# A nanobody against an Echinicola NTF2 family protein

A methionine in one of the target's helices lies against a leucine, a methionine and a phenylalanine from the binder's CDR3 loop. The target is a nuclear transport factor 2 (NTF2) family protein from Echinicola, and the binder is a 125-residue nanobody. All structures and binding effects described here are computed, and none is measured.

Target sequence: MTEKGKFLKSFNEAFANGDIKTVLDAMTDDVEWVIVGDKTILGKAAVQSELQQMMPKAPLKISLAQIITHGKEAAVSGKIKMKDESLYAFCDTYEFSGFKNPKIKKMVSFVIKVDQTA

Starting nanobody: DVQLVESGGGLVQPGGSLRLSCAASGRTSSIRIMGWFRQAPGKEREFVVAINRRGSTHDAVSLEGRFTISRDNAKNTVYLQINSLRPEDTAVYYCASSTLSMIMFAGDEENYDYWGQGTLVTVSS

Predicted complex (target, then binder):
Amino acid sequence: MTEKGKFLKSFNEAFANGDIKTVLDAMTDDVEWVIVGDKTILGKAAVQSELQQMMPKAPLKISLAQIITHGKEAAVSGKIKMKDESLYAFCDTYEFSGFKNPKIKKMVSFVIKVDQTA
Amino acid sequence: DVQLVESGGGLVQPGGSLRLSCAASGRTSSIRIMGWFRQAPGKEREFVVAINRRGSTHDAVSLEGRFTISRDNAKNTVYLQINSLRPEDTAVYYCASSTLSMIMFAGDEENYDYWGQGTLVTVSS
């Protein structure tokens, strides 16, 4: 797994655990977060506000399927099982700052509810 | 402050249908998700269905799709259509609102900020 792949694994785990500080520390100050079909959030202060209103009381059960990295770009796919047993699939794409200590400059999230599977 | 007022409850026969309404007033611009919960006698309150401003929905898996939510944005009102009513659907039905942006979190009552007083649905046995 690439260094960027390890970074994204830790990032998604922090998000699932409600670790807002770690999530924000992974982003640039001018980060853009596109939630497809919903909204675009610009800047770290706006992301912090959104995460504080969004974060669940209990950690999410997340499983990562693929982590793909190439240059300054990446994608992570997986599933999230909610407390009420509903299941969501996601695919997030990333653009990094691209220098010595890469941070997320842009994140595009696709999140879709899926049927329960045994 | 947000105020939620449910209406449309009553006595119905098994196999019947009922439409509940929830009108929101006050600072309604902050509302992103509206949802329905119910509490049967002697049971804990349970999630039924929710809808966001864009019309995306999140349904409780156990209710077999008999519950349909819709919204009228012009009236700040959501509706719950209950079909094929059964005696076990007898409960107080509550409307609730949330500032959450993601519908995937709508199934947890701890995520809701304001609650209506509830409306009683009784299905004769």
């Amino acid at each position: 797994m690439t260094e960027k792949g390890k970074f994204l694994k830790s990032f998604n785990e922090a998000f699932a655990n409600g670790d807002i500080k770690t999530v924000l520390d992974a982003m640039t100050d001018d980060v853009e977060w596109v939630i497809v079909g919903d909204k675009t959030i610009l800047g770290k202060a706006a992301v912090q506000s959104e995460l504080q209103q969004m974060m669940p009381k209990a950690p999410l059960k997340i499983s990562l399927a693929q982590i793909i990295t190439h240059g300054k770009e990446a994608a992570v796919s997986g599933k999230i099982k909610m407390k009420d047993e509903s299941l969501y699939a996601f695919c997030d794409t990333y653009e990094f700052s691209g220098f010595k200590n890469p941070k997320i400059k842009k994140m595009v999230s696709f999140v879709i509810k899926v049927d329960q599977t045994a | 402050d947000v105020q939620l007022v449910e209406s449309g409850g009553g006595l119905v026969q098994p196999g019947g249908s009922l439409r509940l309404s929830c009108a929101a007033s006050g600072r309604t611009s902050s509302i992103r998700i509206m949802g329905w919960f119910r509490q049967a006698p002697g049971k804990e309150r349970e999630f039924v269905v929710a809808i966001n401003r864009r019309g995306s929905t999140h349904d409780a898996v156990s209710l077999e799709g008999r519950f349909t939510i819709s919204r009228d944005n012009a009236k700040n009102t959501v509706y719950l259509q209950i079909n094929s009513l059964r005696p076990e659907d007898t409960a107080v039905y509550y409307c609730a609102s949330s500032t959450l942006s993601m519908i995937m979190f709508a199934g947890d009552e701890e995520n809701y900020d304001y609650w209506g007083q509830g409306t009683l649905v009784t299905v004769s046995s």

Numbering runs sequentially along each chain, without an antibody scheme, which makes that target methionine Met54. Each variant is made from, and compared with, the working design, meaning the best one so far.

## CDR3 and CDR1 around target Met54 and Glu50

Is it true that L100E would leave binding unaffected?

No, predicted binding drops. Binder Leu100 rests against target Met54, whereas the glutamate variant cannot be placed reliably on the target. A charge plausibly suits that greasy surface poorly.

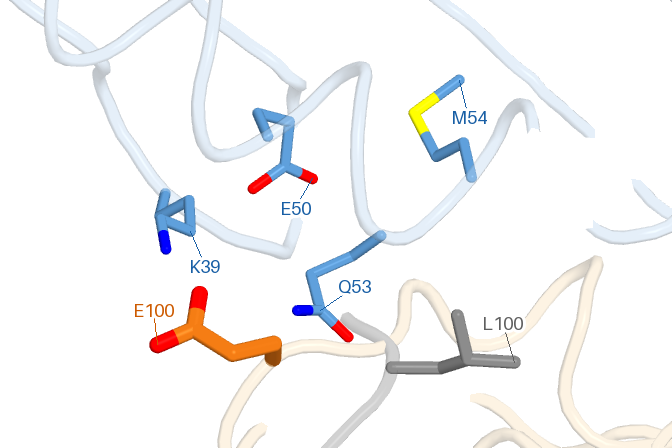
L100E near target Lys39, Glu50, Gln53 and Met54, with the old side chain gray, the new one orange and target residues blue. Here and below, any dashes link polar atoms that lie close in one sampled model; the description keeps to bonds found in a majority of the models.

Could you tell me whether L100Y with S101G is likely to hurt the interaction?

Yes, the pair is predicted to hurt it. It replaces both the leucine on target Met54 and the serine that hydrogen-bonds to target Glu50. No dependable model of the complex emerges, and either edit could be responsible.

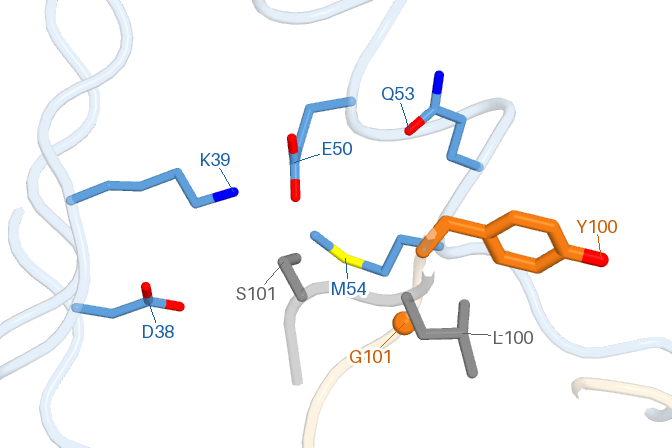
L100Y and S101G, laid onto the working design's pose, near target Glu50, Gln53 and Met54.

Is the variant with R32P and G107R worse at binding than the working design?

Yes, it is computed to be worse. Proline cannot make binder Arg32's salt bridge to target Glu50, and arginine adds bulk where binder Gly107 only grazes target Asp84. The variant's position is too uncertain to show new contacts.

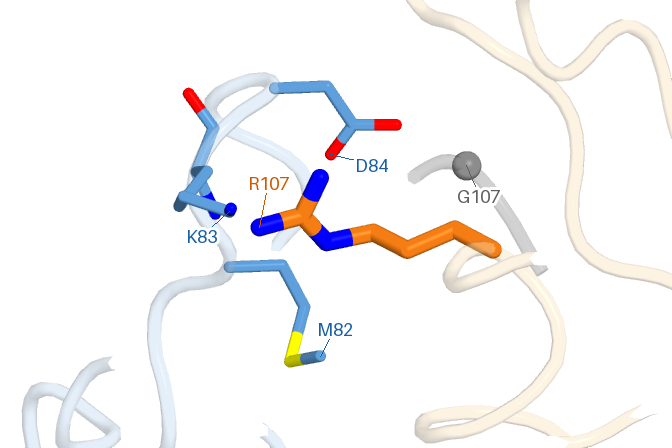
G107R beside target Met82, Lys83 and Asp84.

If S101H with G107R were built, would it beat the working design?

Probably not; it is expected to fall short. Larger residues replace the serine bonded to target Glu50 and the glycine near target Asp84. Crowding is possible, but there is no trustworthy pose to confirm it.

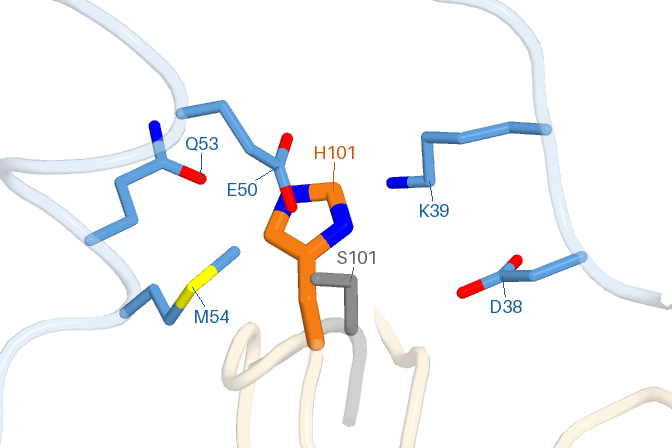
S101H, laid onto the working design's pose, near target Asp38, Lys39 and Glu50.

I only have budget for variants that improve binding. Does F105I with D108E qualify?

It doesn't; predicted binding goes down. Binder Phe105 nestles among target Met54, Pro56, Leu60 and Met82, while binder Asp108 just brushes target Lys83. Losing the ring seems the likelier cause, though the edits come together and the new arrangement is unresolved.

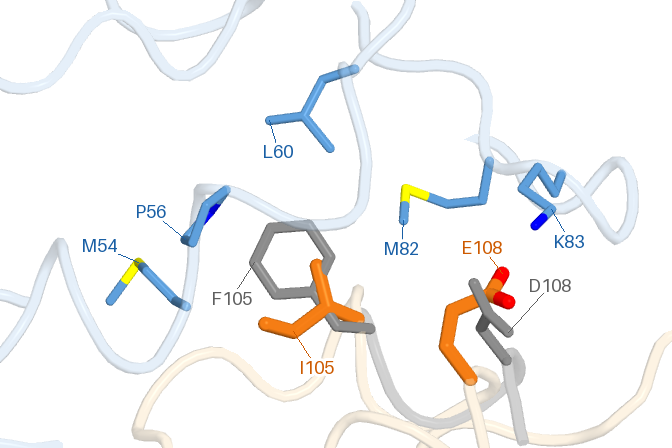
F105I and D108E with target Met54, Pro56, Leu60, Met82 and Lys83.

## CDR2 and the flank of CDR3

Is N111K harmful or helpful?

Helpful, according to the prediction. Binder Asn111 has no lasting contact, but the longer lysine lies along target Gln53 and Met54 and hydrogen-bonds to the Met55 backbone. Its reach probably explains the gain, perhaps aided by new salt bridges from binder Arg32 and Asp59 to target Asp38 and Lys113, respectively. N111K enters the working design.

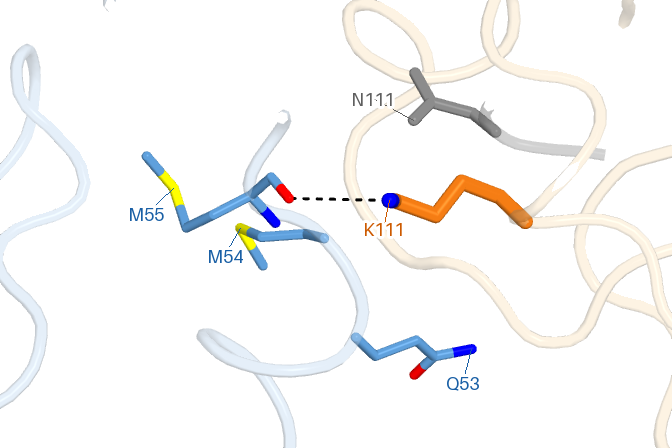
N111K beside target Gln53, Met54 and Met55.

Is it true that S56R with G107L would leave binding unchanged?

No, modelled binding rises, and both edits are kept. Neither old residue holds the target steadily. Now binder Arg56 hydrogen-bonds to the backbone of target Val36, and binder Leu107 leans on target Met82 and Lys83, whose long side chains offer nonpolar surface. Either new contact could account for the gain.

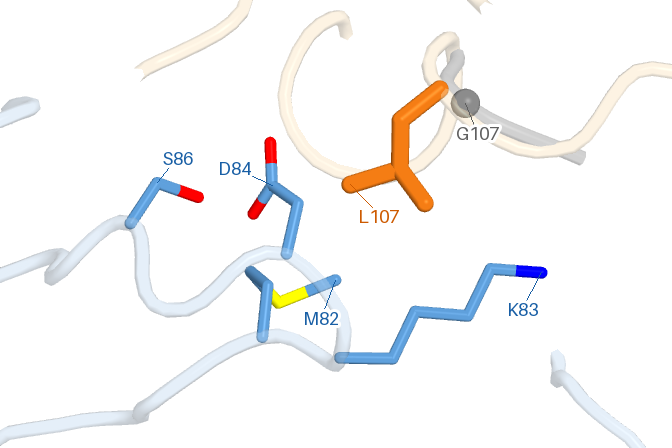
G107L with target Met82, Lys83, Asp84 and Ser86.

Could you say whether R56T with L107D is likely to hurt the interaction?

Yes, and the predicted loss is large. Threonine gives up the bond to target Val36, while aspartate trades the leucine's packing for a negative charge near target Asp84. Repulsion may add to the cost of the lost contacts, but the two edits' shares are unknown.

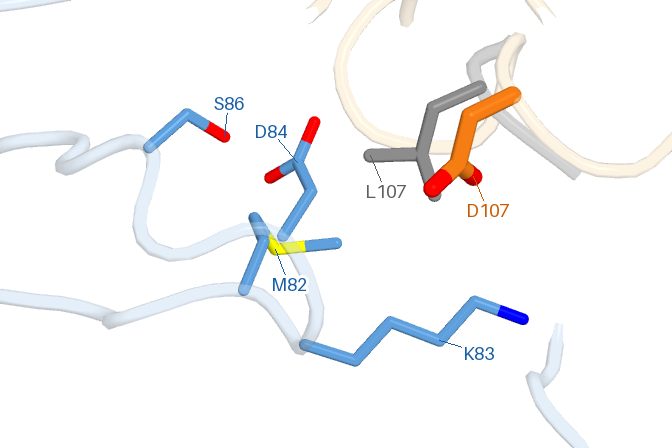
L107D with target Met82, Lys83, Asp84 and Ser86.

Does the variant with N52S and R54G bind worse than the working design?

No, it is predicted to bind better, and both edits carry forward. Binder Asn52 hydrogen-bonds to target Asp38, and binder Arg54 to the backbone of target Gly37; their replacements hardly reach those partners. The backbone of binder Ser101 gains a bond to target Glu50, but the local contacts do not explain the improvement.

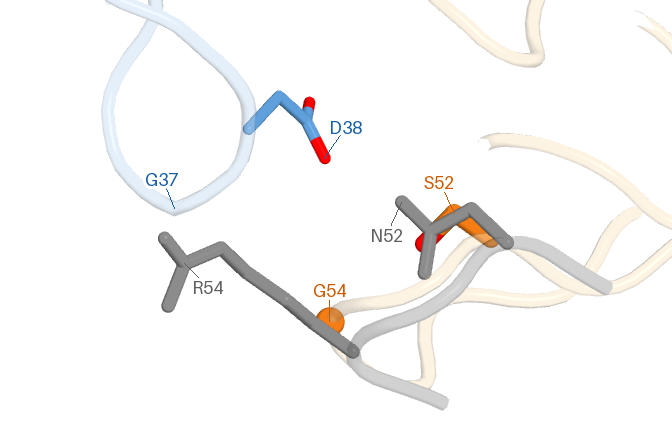
R54G and N52S beside target Gly37 and Asp38.

## The hydrophobic patch and its charged borders

My budget covers only improvements in binding. Does F105V qualify?

It doesn't; computed binding falls sharply. The phenylalanine touches target Phe15, Met54, Pro56, Leu60 and Met82, whereas valine reaches only Met54. Since this edit comes alone, it strongly suggests that the pocket needs a large hydrophobic side chain to fill it.

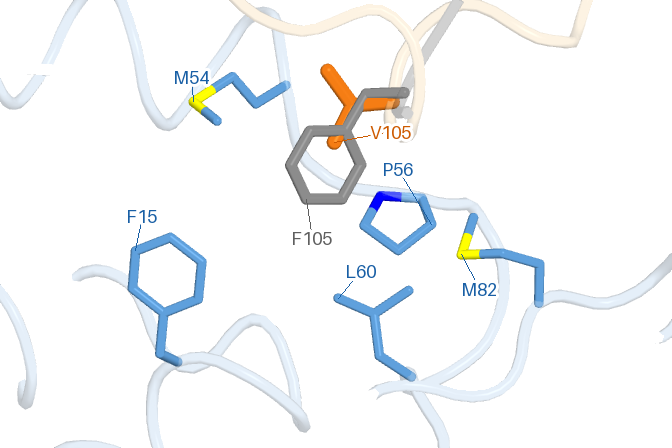
F105V among target Phe15, Met54, Pro56, Leu60 and Met82.

Does L100W harm or help?

It harms predicted binding greatly. Leucine lies against target Gln53 and Met54. Tryptophan keeps Gln53 and adds a bond from its backbone to target Lys39, but loses Met54. Binder Thr99 also loses its hydrogen bond to target Gln53, suggesting that the bulky ring displaces the loop.

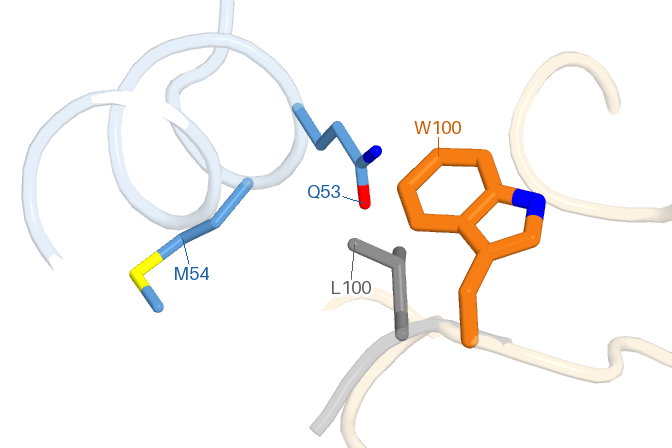
L100W beside target Gln53 and Met54.

Would D59P leave binding to the target unaffected?

Yes, predicted binding is essentially unaffected. Binder Asp59 forms a salt bridge with target Lys113, which proline merely skims. The bridge may be worth little, or a new contact between binder Val61 and target Asp84 may compensate. The working design keeps its aspartate.

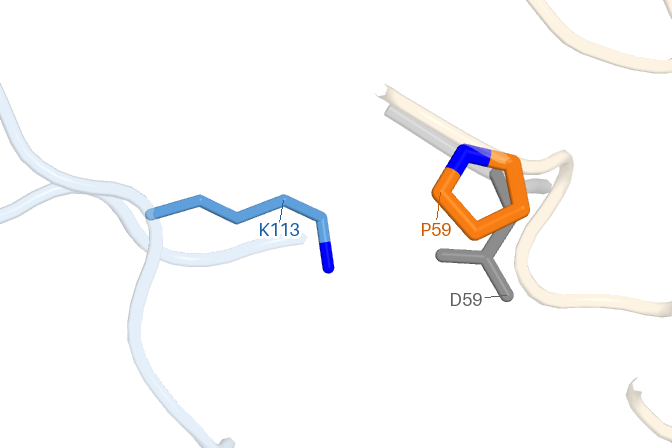
D59P beside target Lys113.

Could you let me know whether L100V with M102F is likely to hurt?

Yes, it is expected to weaken binding. Valine retains the leucine's partners, target Gln53 and Met54. Phenylalanine retains the methionine's, target Ile35, Met54 and Val111, and adds Trp33 and Ser109. Touching more residues need not mean fitting better. Binder Arg32 loses its bond to the target Asp38 backbone, but the contacts give no clear cause.

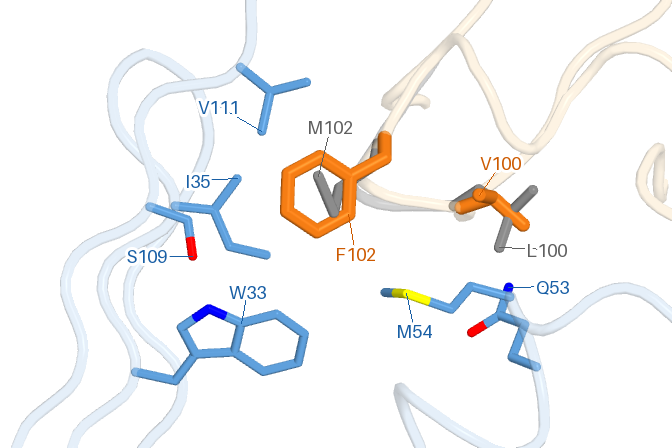
M102F and L100V with target Trp33, Ile35, Gln53, Met54, Ser109 and Val111.

Is the variant with L100H and D108W a worse binder than the working design?

Yes, it is modelled as worse. Histidine hydrogen-bonds to target Gln53 but leaves Met54. Tryptophan exchanges a salt bridge with target Lys83 for packing against Pro56, Leu60, Met82 and Lys83. The loss of Met54 echoes L100W, although either edit could be at fault here.

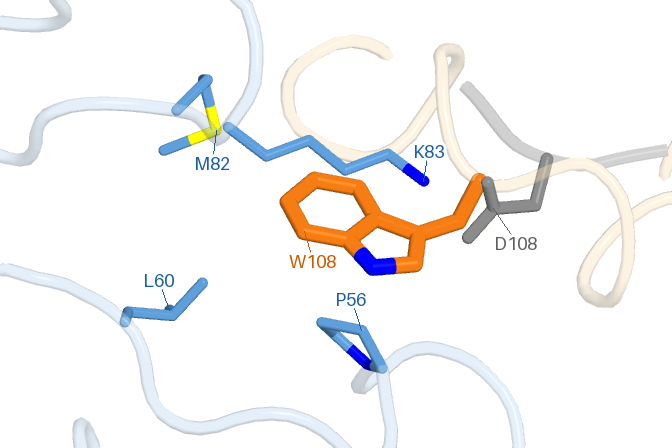
D108W with target Pro56, Leu60, Met82 and Lys83.

## Around target Asp38, Lys113 and Tyr88

Assuming S52L were built, would it outdo the working design?

Probably not; its predicted binding is weaker. Leucine presses against target Asp38, which serine scarcely touches, and binder Ser101 loses contacts with target Lys39 and Glu50. Covering a carboxylate with a side chain that cannot hydrogen-bond may be costly.

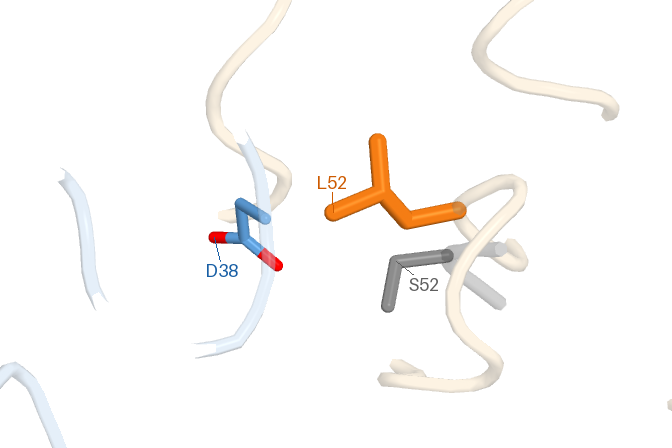
S52L beside target Asp38.

I can only pay for variants that bind better. Does D59Y qualify?

It doesn't; predicted binding is flat. Tyrosine makes only glancing contact with target Lys113, and binder Val61 again settles against target Asp84. Two very different replacements now suggest that this salt bridge is dispensable, though neither is adopted.

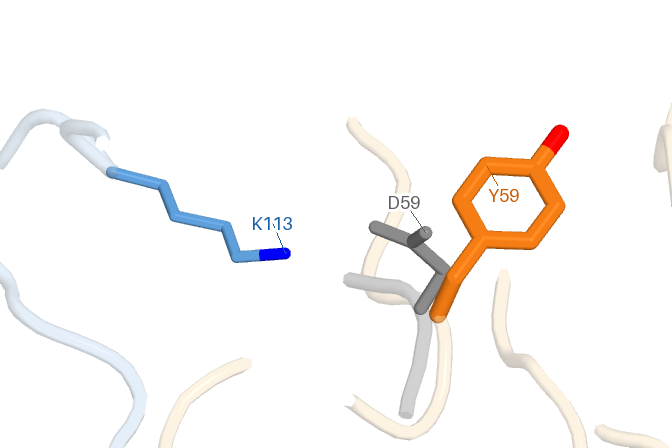
D59Y beside target Lys113.

Is R32H with L100I harmful or helpful?

Helpful, by the prediction, and both join the working design. Binder Arg32 bonds to the backbone of target Asp38 but holds its positive charge near Lys39. Histidine, usually neutral, fits against both and hydrogen-bonds to Asp38, which may relieve repulsion. Isoleucine preserves the packing with target Gln53 and Met54. New hydrogen bonds also link binder Ser52 to target Asp38, and binder Thr99 and Ser101 to target Lys39. Neither edit can take sole credit.

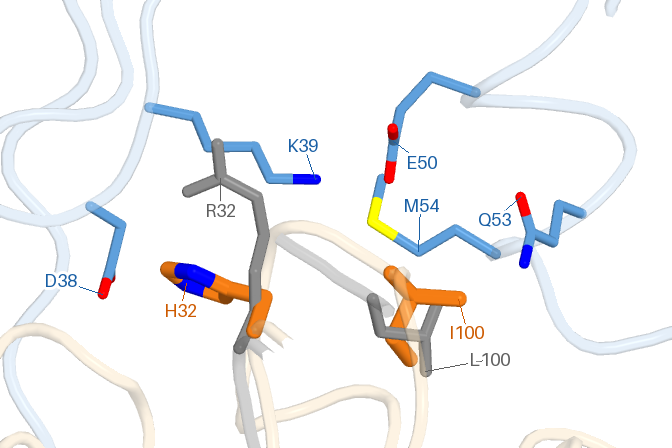
L100I and R32H with target Asp38, Lys39, Glu50, Gln53 and Met54.

Is it true that I103V would make no difference to binding?

No, computed binding rises, and the edit is kept. Isoleucine and valine both only graze target Tyr88, and binder Met102 loses a contact with target Trp33. These contacts do not account for the gain.

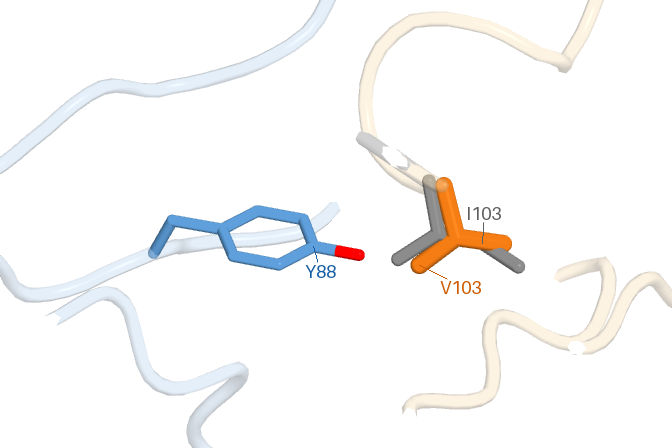
I103V beside target Tyr88.

## The whole interface

Which design comes out best?

It carries R32H, N52S, R54G, S56R, L100I, I103V, G107L and N111K. It is predicted to bind far better than the starting nanobody, and its interface is modelled with confidence.

Final nanobody: DVQLVESGGGLVQPGGSLRLSCAASGRTSSIHIMGWFRQAPGKEREFVVAISRGGRTHDAVSLEGRFTISRDNAKNTVYLQINSLRPEDTAVYYCASSTISMVMFALDEEKYDYWGQGTLVTVSS

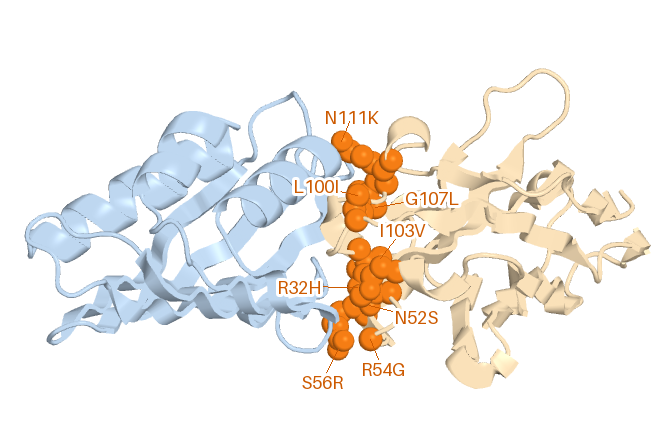
The final complex, with the target pale blue, the binder pale orange and side chains that differ from the start as orange spheres.

What does this target want from a binder?

The predictions favor a hydrophobic CDR3 gathered around target Met54. That means a large ring at binder position 105, where phenylalanine fills the pocket, and a medium aliphatic residue, leucine or isoleucine, at 100. Binder Met102 covers target Ile35, Met54 and Val111, while binder Met104, never varied, covers target Ile80, Met82 and Tyr88. At the edge, lysine at binder position 111 reaches the target's backbone.

Near target Asp38, Lys39 and Glu50, they favor hydrogen-bonding partners: binder His32, Ser52, Arg56 and Ser101. Support for these, as for binder Gly54 and Leu107, comes mostly from paired edits. Binder His58, also never varied, bonds to target Asp84 and Tyr88. Binder position 59 tolerates change, and valine is preferred at 103 for no evident reason.

The predictions argue against shrinking binder Phe105, placing an acidic or aromatic residue at 100, or putting leucine at 52. Less certainly, they also disfavor phenylalanine at 102 and either charge at 107.